The target is a MucB/RseB C-terminal domain-containing protein from the Pseudomonas syringae group: MAWHSDWLPPGFEVSSSSVRKDPATQSSVTRLMYGDGLAQFSVFVEVVKGASSSDIRTQLGPTVAVSRRLTTPQGDMMVTVVGEGPMGTAERIALSMRNDETPVKK

The starting binder is an antibody Fv: VH: EVKLVESGGGLVKPGGSLKLSCAASGFNLRLSAMSWVRQTPEKRLEWVVSIFPGGVTHYLDSVKGRFTVSRDNARNILYLQMTSLRSEDTAMYFCARSKVETLRSKDPFDVWGAGTSVTVSS VL: DVLMTQTPLSLPVSLGDQASISCRSSQTLLNDDGDNRLDWFLQKPGQSPKLLIYKASNRASGVPDRFSGSGSGTDFTLKISRVEAEDLGVYYCFQTKGYPLTFGGGTKLEIK

Predicted complex (target, then binder):
């Protein structure tokens, strides 16, 4: 399974990708790092827990966070984008997340 | 109703450990930016740590390596594990939530608990 | 670190007076998005802090219009046009431009 963003800001590339099992839930959490050498955004993809999952935006200090619910063939997933940068960038990355079962490539 | 309730404070000797809890109700802790802020006996306010959705954290330098923020999303509880406590850590500890917006981002602390007292004394 | 300096430390007033509290930062709080990353809090006796003003000039929900914030860059002011008894307490400015997030030292508004 290969999660990726269909859109990134100019100069941004994936710098890391990993999958971990959450020991409490036994579900997979995918972590991606996107950056251009100066700015970075972390992306987390995990199984939705609970019935309610509204899109959420928050900011504290220089850090923005956006959480968005996505429907997939495996069920509902929560995508969270966190980084130091514009809220609009985090929102667009979150909206552009895809999982298309192709190998991890651009 | 949105509410935060801290607990776990107490008297501890220098070098000791203490784990604070912040029980949240009325919102999902998992999707929120949460912070610990402390107030010294001299009434100075000091930001200590923030934790963001996905587990991203930022700490005050003087507490890095000694304090660990975490949360139990299933129980909706935020924790602050404190170790190697010093007299300068004596304070009232508040947990606070950054305001959540659906249209525009707001970043001030909009919900605070009443605090829990930590005293580090020999 | 961004140093936040509040003046005065104590501000004695009579009820009905205008009050003015200053906050200065060691670095500009004006962000690239055009917002000043400065908030004001009031802590009433025996209570936790409560947000009054965010982004230098915007009143938080439920805050009376006698409170106003102004300033940009490194100089900021909180004004209370007509002080009421419920306004007494300690006022703190708070910067969110950069880590560590830092508070001013506080200004105690008290009866003359």
């Amino acid at each position: 399974m290969a999660w990726h963003s269909d859109w990134l800001p100019p100069g941004f590339e994936v710098s890391s990708s990993s999958v971990r099992k959450d020991p409490a839930t036994q579900s997979s959490v995918t972590r991606l790092m996107y950056g251009d050498g100066l700015a970075q955004f972390s992306v987390f993809v995990e199984v939705v827990k609970g019935a309610s999952s509204s899109d959420i935006r928050t900011q504290l200090g220089p850090t923005v966070a956006v959480s968005r619910r996505l429907t997939t063939p495996q069920g509902d997933m929560m995508v969270t984008v966190v980084g130091e940068g514009p809220m609009g960038t985090a929102e667009r990355i979150a909206l552009s997340m895809r999982n298309d079962e192709t190998p991890v490539k651009k | 109703e949105v509410k935060l309730v801290e607990s776990g404070g107490g008297l501890v000797k220098p070098g000791g450990s203490l784990k604070l809890s912040c029980a949240a109700s009325g919102f999902n802790l998992r999707l929120s930016a949460m912070s610990w802020v402390r107030q010294t006996p001299e009434k100075r306010l000091e930001w200590v740590v923030s934790i963001f959705p996905g587990g991203v954290t930022h700490y005050l330098d003087s507490v890095k390596g000694r304090f660990t923020v975490s949360r139990d999303n299933a129980r909706n509880i935020l924790y602050l594990q404190m170790t190697s406590l010093r007299s300068e850590d004596t304070a009232m500890y508040f947990c606070a939530r950054s305001k959540v917006e659906t249209l525009r981002s707001k970043d001030p602390f909009d919900v605070w608990g009443a605090g829990t007292s930590v005293t580090v004394s020999s | 670190d961004v140093l936040m300096t509040q003046t005065p430390l104590s501000l004695p007033v009579s009820l009905g007076d205008q009050a003015s509290i200053s906050c200065r930062s060691s670095q500009t709080l004006l962000n690239d998005d055009g917002d000043n990353r400065l908030d004001w809090f009031l802590q009433k006796p025996g209570q936790s802090p409560k947000l009054l003003i965010y982004k230098a000039s915007n009143r938080a929900s439920g805050v009376p219009d006698r409170f106003s914030g102004s300033g940009s860059g490194t100089d900021f002011t909180l004004k209370i046009s007509r002080v009421e008894a419920e306004d007494l307490g300690v006022y703190y400015c708070f910067q969110t431009k950069g880590y560590p997030l830092t508070f001013g030292g506080g200004t105690k508004l008290e009866i003359k």

Binder residues are marked HC (heavy chain) or LC (light chain) and numbered sequentially along each chain; unmarked residues are the target's. All structures and binding effects here are computed, not measured in a laboratory.

The site consists of strands and a loop containing Gly61 and Pro62. HC Phe52 rests against Leu60, Thr63 and Val82, HC Glu101 pairs backbones with Arg57, and LC Tyr99 meets Pro62 and Thr63.

With HC Pro53→Val, the first trial, the binder is predicted to bind less tightly. Proline lies against Ala65, whereas valine touches Thr80 instead. The rigid ring may help shape this binder loop, and it stays.

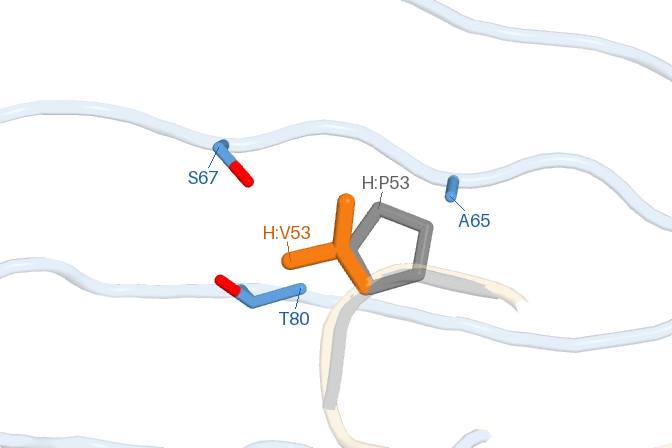
HC Pro53→Val near Ala65, Ser67 and Thr80, with the old side chain gray, the new one orange and target residues blue. Here and below, any dashes link polar atoms that lie close in one sampled model; some don't hold up in repeat predictions, and the text doesn't count them.

The variant with HC His58→Tyr and HC Arg104→Asp shows better predicted binding. The histidine only grazes Thr63 and Glu84, while the longer tyrosine settles against both and hydrogen-bonds to Thr63. The aspartate bonds to Ser54, where the arginine has no steady partner. Either replacement could be responsible, and both are carried forward.

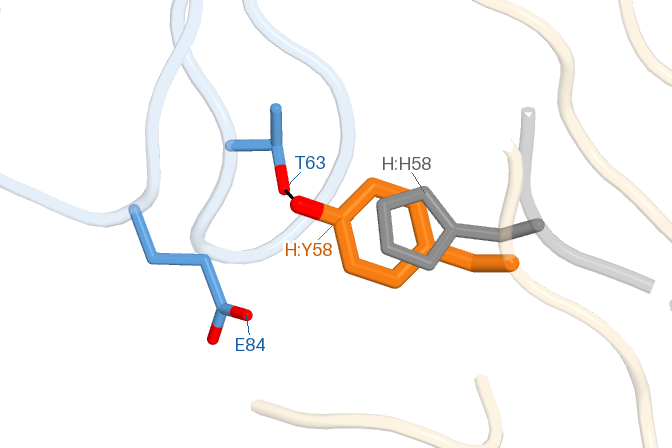
HC His58→Tyr beside Thr63 and Glu84.

Together, HC Glu101→Arg and LC Tyr99→Asp seem to hurt modelled binding badly. The glutamate's backbone hydrogen bond and salt bridge to Arg57 disappear, as does the tyrosine's bond to Thr63, and the binder shifts. Charge reversal beside Arg57 is a plausible cause, though not an isolated one. Neither replacement is kept.

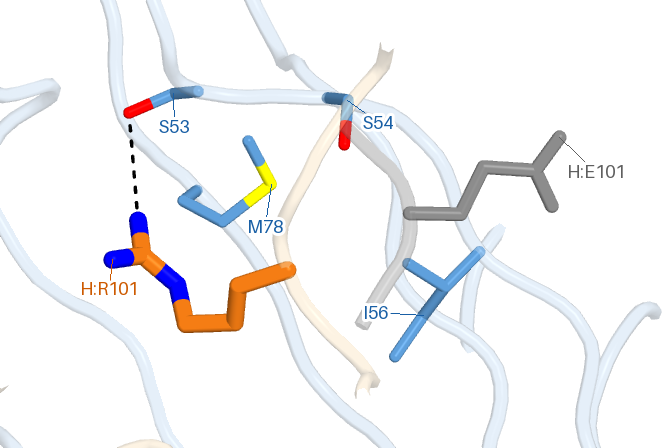
HC Glu101→Arg near Ser53, Ser54, Ile56 and Met78, with the old binder laid onto the new pose.

Adding HC Glu101→Asp and LC Gly98→Trp to the best design so far should make binding weaker. Aspartate keeps the charge but loses the bonds to Arg57, perhaps because it is one carbon shorter. The tryptophan finds no lasting contact where glycine brushes Pro62. Both are dropped.

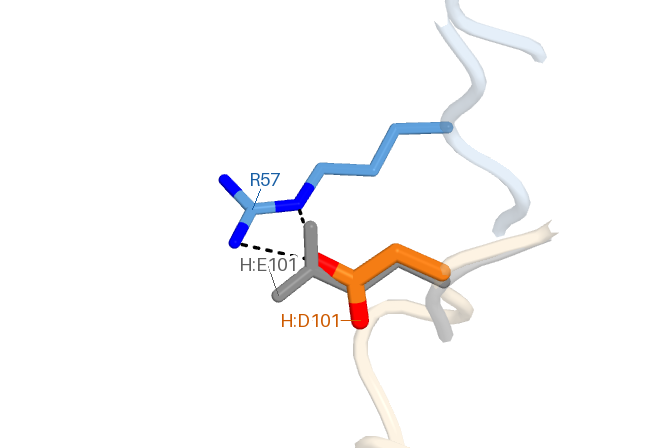
HC Glu101→Asp beside Arg57.

With HC Phe52→Ser, the binder is predicted to bind far less tightly. It can no longer be placed reliably on the target, so its new contacts are unknown. A small polar side chain presumably cannot cover Leu60, Thr63 and Val82 as the ring does, and phenylalanine stays.

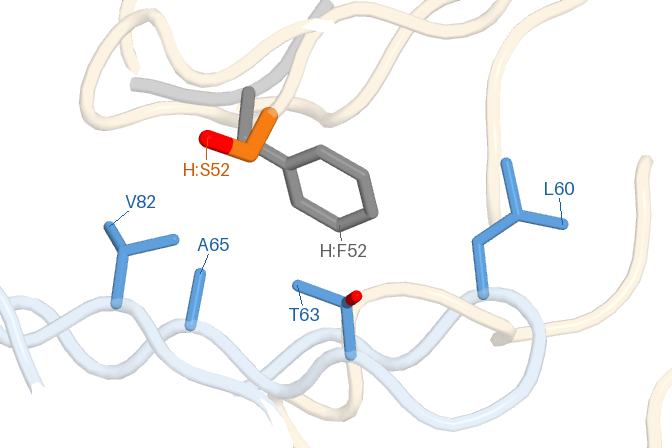
HC Phe52→Ser laid onto the earlier pose, near Leu60, Thr63, Ala65 and Val82.

The HC Tyr58→Trp variant shows poorer computed binding. Tryptophan still hydrogen-bonds to Thr63 and touches Glu84, but no longer nestles against Thr63, and HC Leu103 loses contact with Asp55. The larger ring may fit less well, so tyrosine remains.

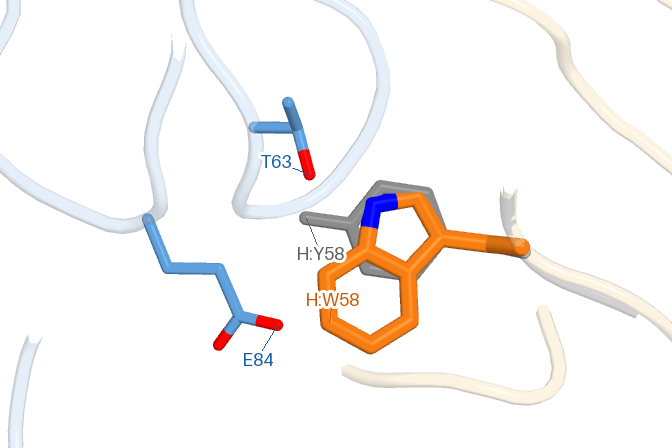
HC Tyr58→Trp beside Thr63 and Glu84.

Pairing HC Phe52→Asn with HC Asp104→Asn seems to damage predicted binding severely. No dependable bound structure emerges, leaving the fate of the Ser54 bond unknown. The serine trial suggests that losing the aromatic ring could be enough to explain this. The pair is discarded.

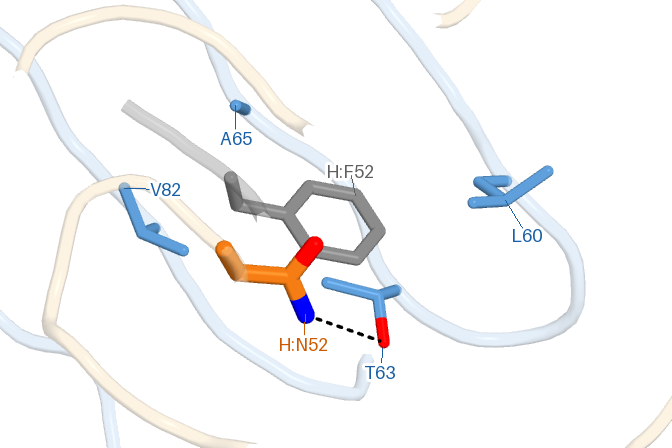
HC Phe52→Asn near Leu60, Thr63, Ala65 and Val82.

Adding HC Ala33→Pro is expected to make binding tighter. Alanine hardly reaches Thr58, whereas the proline ring presses against both Thr58 and Leu60. This nonpolar contact, perhaps with a stiffer loop, apparently outweighs losing the HC Glu101 salt bridge and a hydrogen bond from LC Arg37 to Gln59. Proline joins the best design so far.

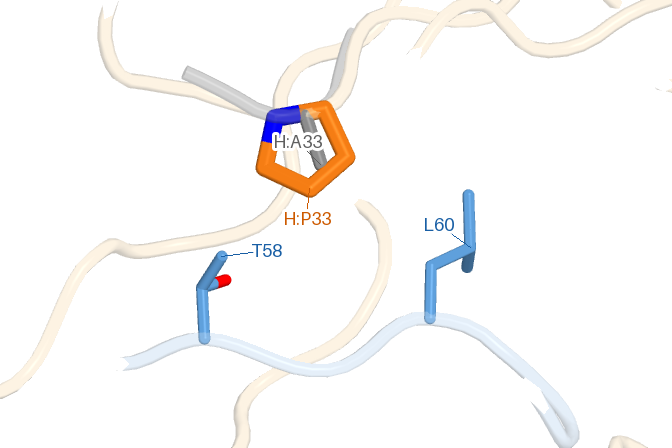
HC Ala33→Pro beside Thr58 and Leu60.

With HC Ser50→Tyr and HC Pro53→Val, the binder is predicted to bind much less tightly. Its position on the target becomes uncertain. Serine sits just within reach of Leu60, where tyrosine may be too bulky, but the valine is already unfavorable alone and may share the blame. Neither is retained.

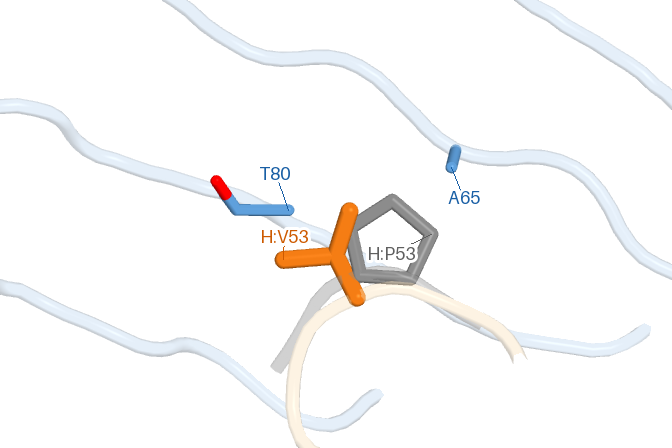
HC Pro53→Val near Ala65 and Thr80.

The HC Ser98→Leu variant shows better modelled binding and is kept. Its own contacts do not explain why, since serine skims Leu60 and leucine only skims Thr58 and Leu60. The gain may come from a shift of the whole binder: HC Arg30 forms a salt bridge with Asp22, and HC Leu31 reaches Ser67 and Met78, although some contacts with Phe44, Leu60 and Ala65 are lost.

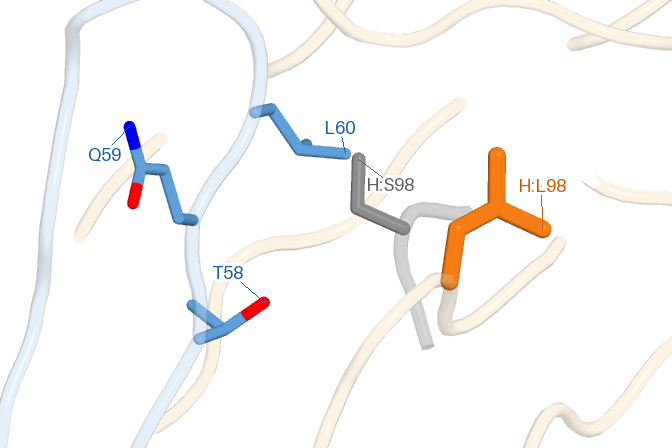
HC Ser98→Leu near Thr58, Gln59 and Leu60.

Combining HC Ser50→Arg with HC Leu98→Ile seems to hurt computed binding greatly. Both old residues lie at the edge of Leu60, and the variant has no reliable placement. Crowding at HC position 50 would fit this and the tyrosine trial, though neither tests it alone. Both replacements are set aside.

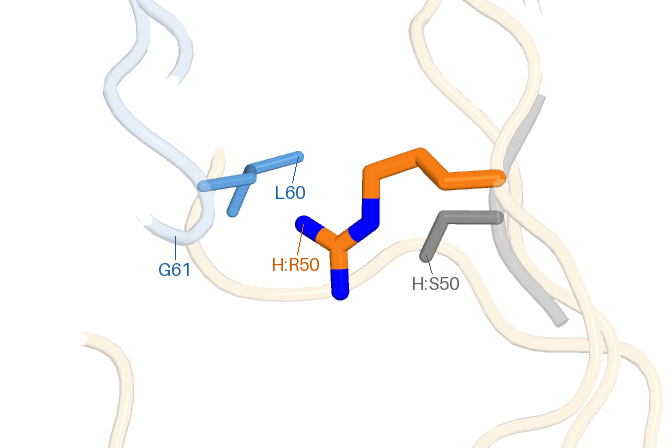
HC Ser50→Arg near Leu60 and Gly61.

Adding HC Leu31→Asn and HC Glu101→Tyr is expected to weaken binding. Backbone hydrogen bonds to Ser67 and Arg57 survive, but asparagine gives up the nonpolar contact with Met78, and tyrosine cannot form the Arg57 salt bridge, which the best design so far has regained. Either loss could matter, and the pair is dropped.

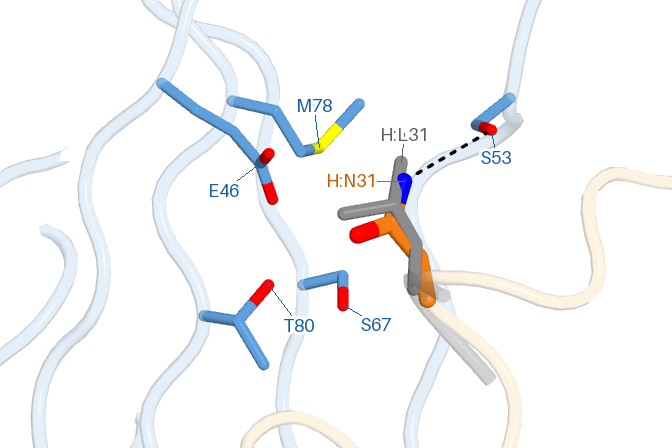
HC Leu31→Asn among Glu46, Ser53, Ser67, Met78 and Thr80.

With HC Arg30→Leu, the binder is predicted to hold the target far less tightly. Salt bridges to Asp22 and Glu46 vanish, and the binder sits differently, with leucine loosely near Thr58, Leu60, Ala65 and Val82. A polar link to the acidic patch probably helps orient it, so arginine stays.

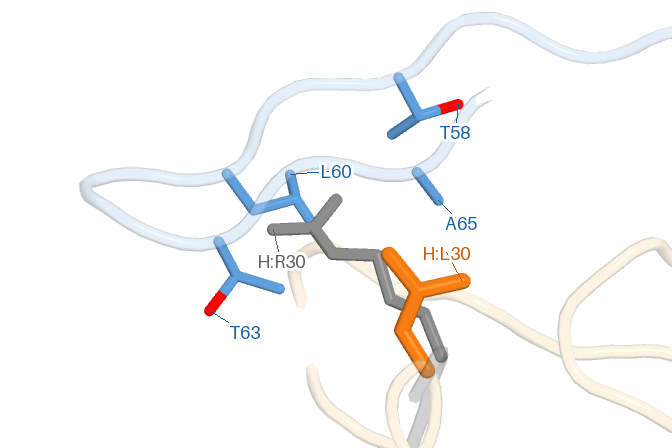
HC Arg30→Leu near Thr58, Leu60, Thr63 and Ala65, with the old binder laid onto the new pose.

The HC Gly54→Arg variant shows essentially unchanged predicted binding. Where glycine scarcely meets Phe44, arginine lies against it and forms a salt bridge with Glu46. However, HC Arg30 loses Asp22, among other rearrangements, so gains and losses may cancel. Glycine remains.

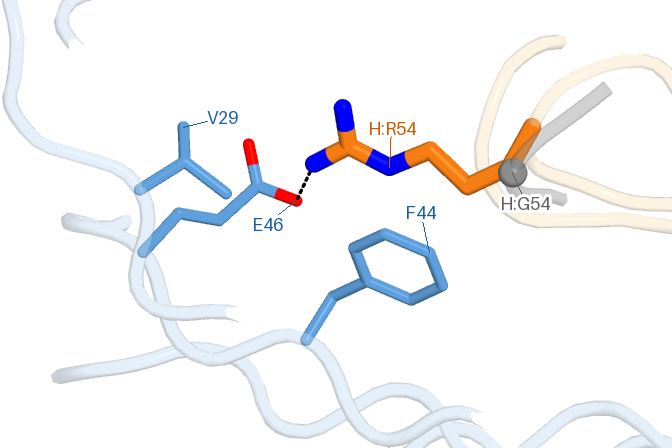
HC Gly54→Arg near Val29, Phe44 and Glu46.

Together, HC Leu31→Phe and LC Thr96→Ser seem to help modelled binding. Phenylalanine keeps the Ser67 bond and Met78 contact while extending to Glu46 and Val48. Serine preserves threonine's backbone bond with Gly61. The broader ring is the more visible explanation, but the trial does not separate the two, and both are carried forward.

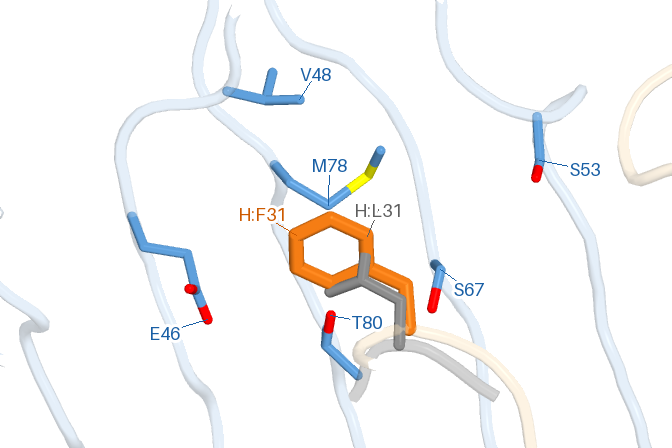
HC Leu31→Phe among Glu46, Val48, Ser53, Ser67, Met78 and Thr80.

Adding HC Arg30→His and HC Lys106→Arg should leave predicted binding about the same. Histidine trades the salt bridges to Asp22 and Glu46 for a hydrogen bond to Glu46, suggesting that a polar contact may suffice here. The new arginine, like lysine, lies against Arg57 and pairs with Glu91. Neither is adopted.

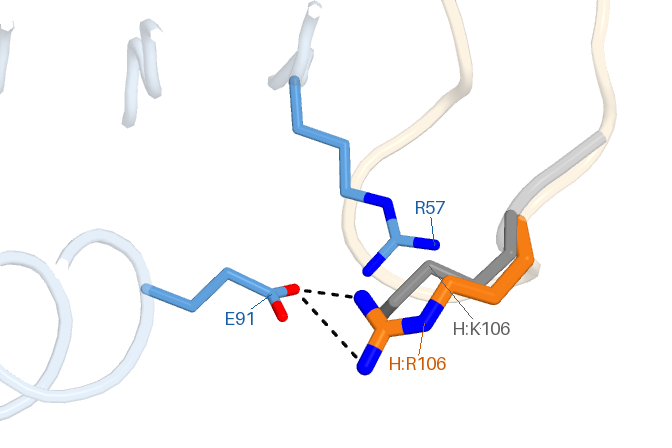
HC Lys106→Arg beside Arg57 and Glu91.

The best design overall carries HC Leu31→Phe, HC Ala33→Pro, HC His58→Tyr, HC Ser98→Leu, HC Arg104→Asp and LC Thr96→Ser, and is predicted to bind far better than the start: VH: EVKLVESGGGLVKPGGSLKLSCAASGFNLRFSPMSWVRQTPEKRLEWVVSIFPGGVTYYLDSVKGRFTVSRDNARNILYLQMTSLRSEDTAMYFCARLKVETLDSKDPFDVWGAGTSVTVSS VL: DVLMTQTPLSLPVSLGDQASISCRSSQTLLNDDGDNRLDWFLQKPGQSPKLLIYKASNRASGVPDRFSGSGSGTDFTLKISRVEAEDLGVYYCFQSKGYPLTFGGGTKLEIK

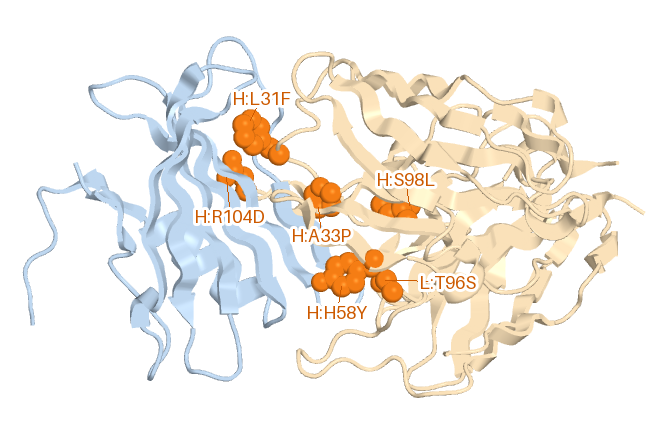
The final complex, with the target pale blue, the binder pale orange and the replaced side chains as orange spheres.

For this target, the predictions favor nonpolar cover over Leu60, Ala65 and Val82, centered on aromatic HC Phe52. Prolines suit HC positions 33 and 53, and leucine suits HC position 98, perhaps indirectly. Beside this core, HC Phe31 spreads over Val48 and Met78, while HC Tyr58 and LC Tyr99 hydrogen-bond to Thr63.

Around the edges, they favor complementary polar groups: arginine, or possibly histidine, at HC position 30 facing Glu46, glutamate at HC position 101 facing Arg57, and a positive side chain at HC position 106 facing Glu91. The case for HC Asp104 is less clear, since it ends up near the like-charged Asp55.

They argue against small polar residues at HC position 52, leucine at HC position 30, valine at HC position 53 and tryptophan at HC position 58. Bulk at HC position 50 and replacement of HC Glu101 also look unfavorable, though that evidence comes only from paired replacements.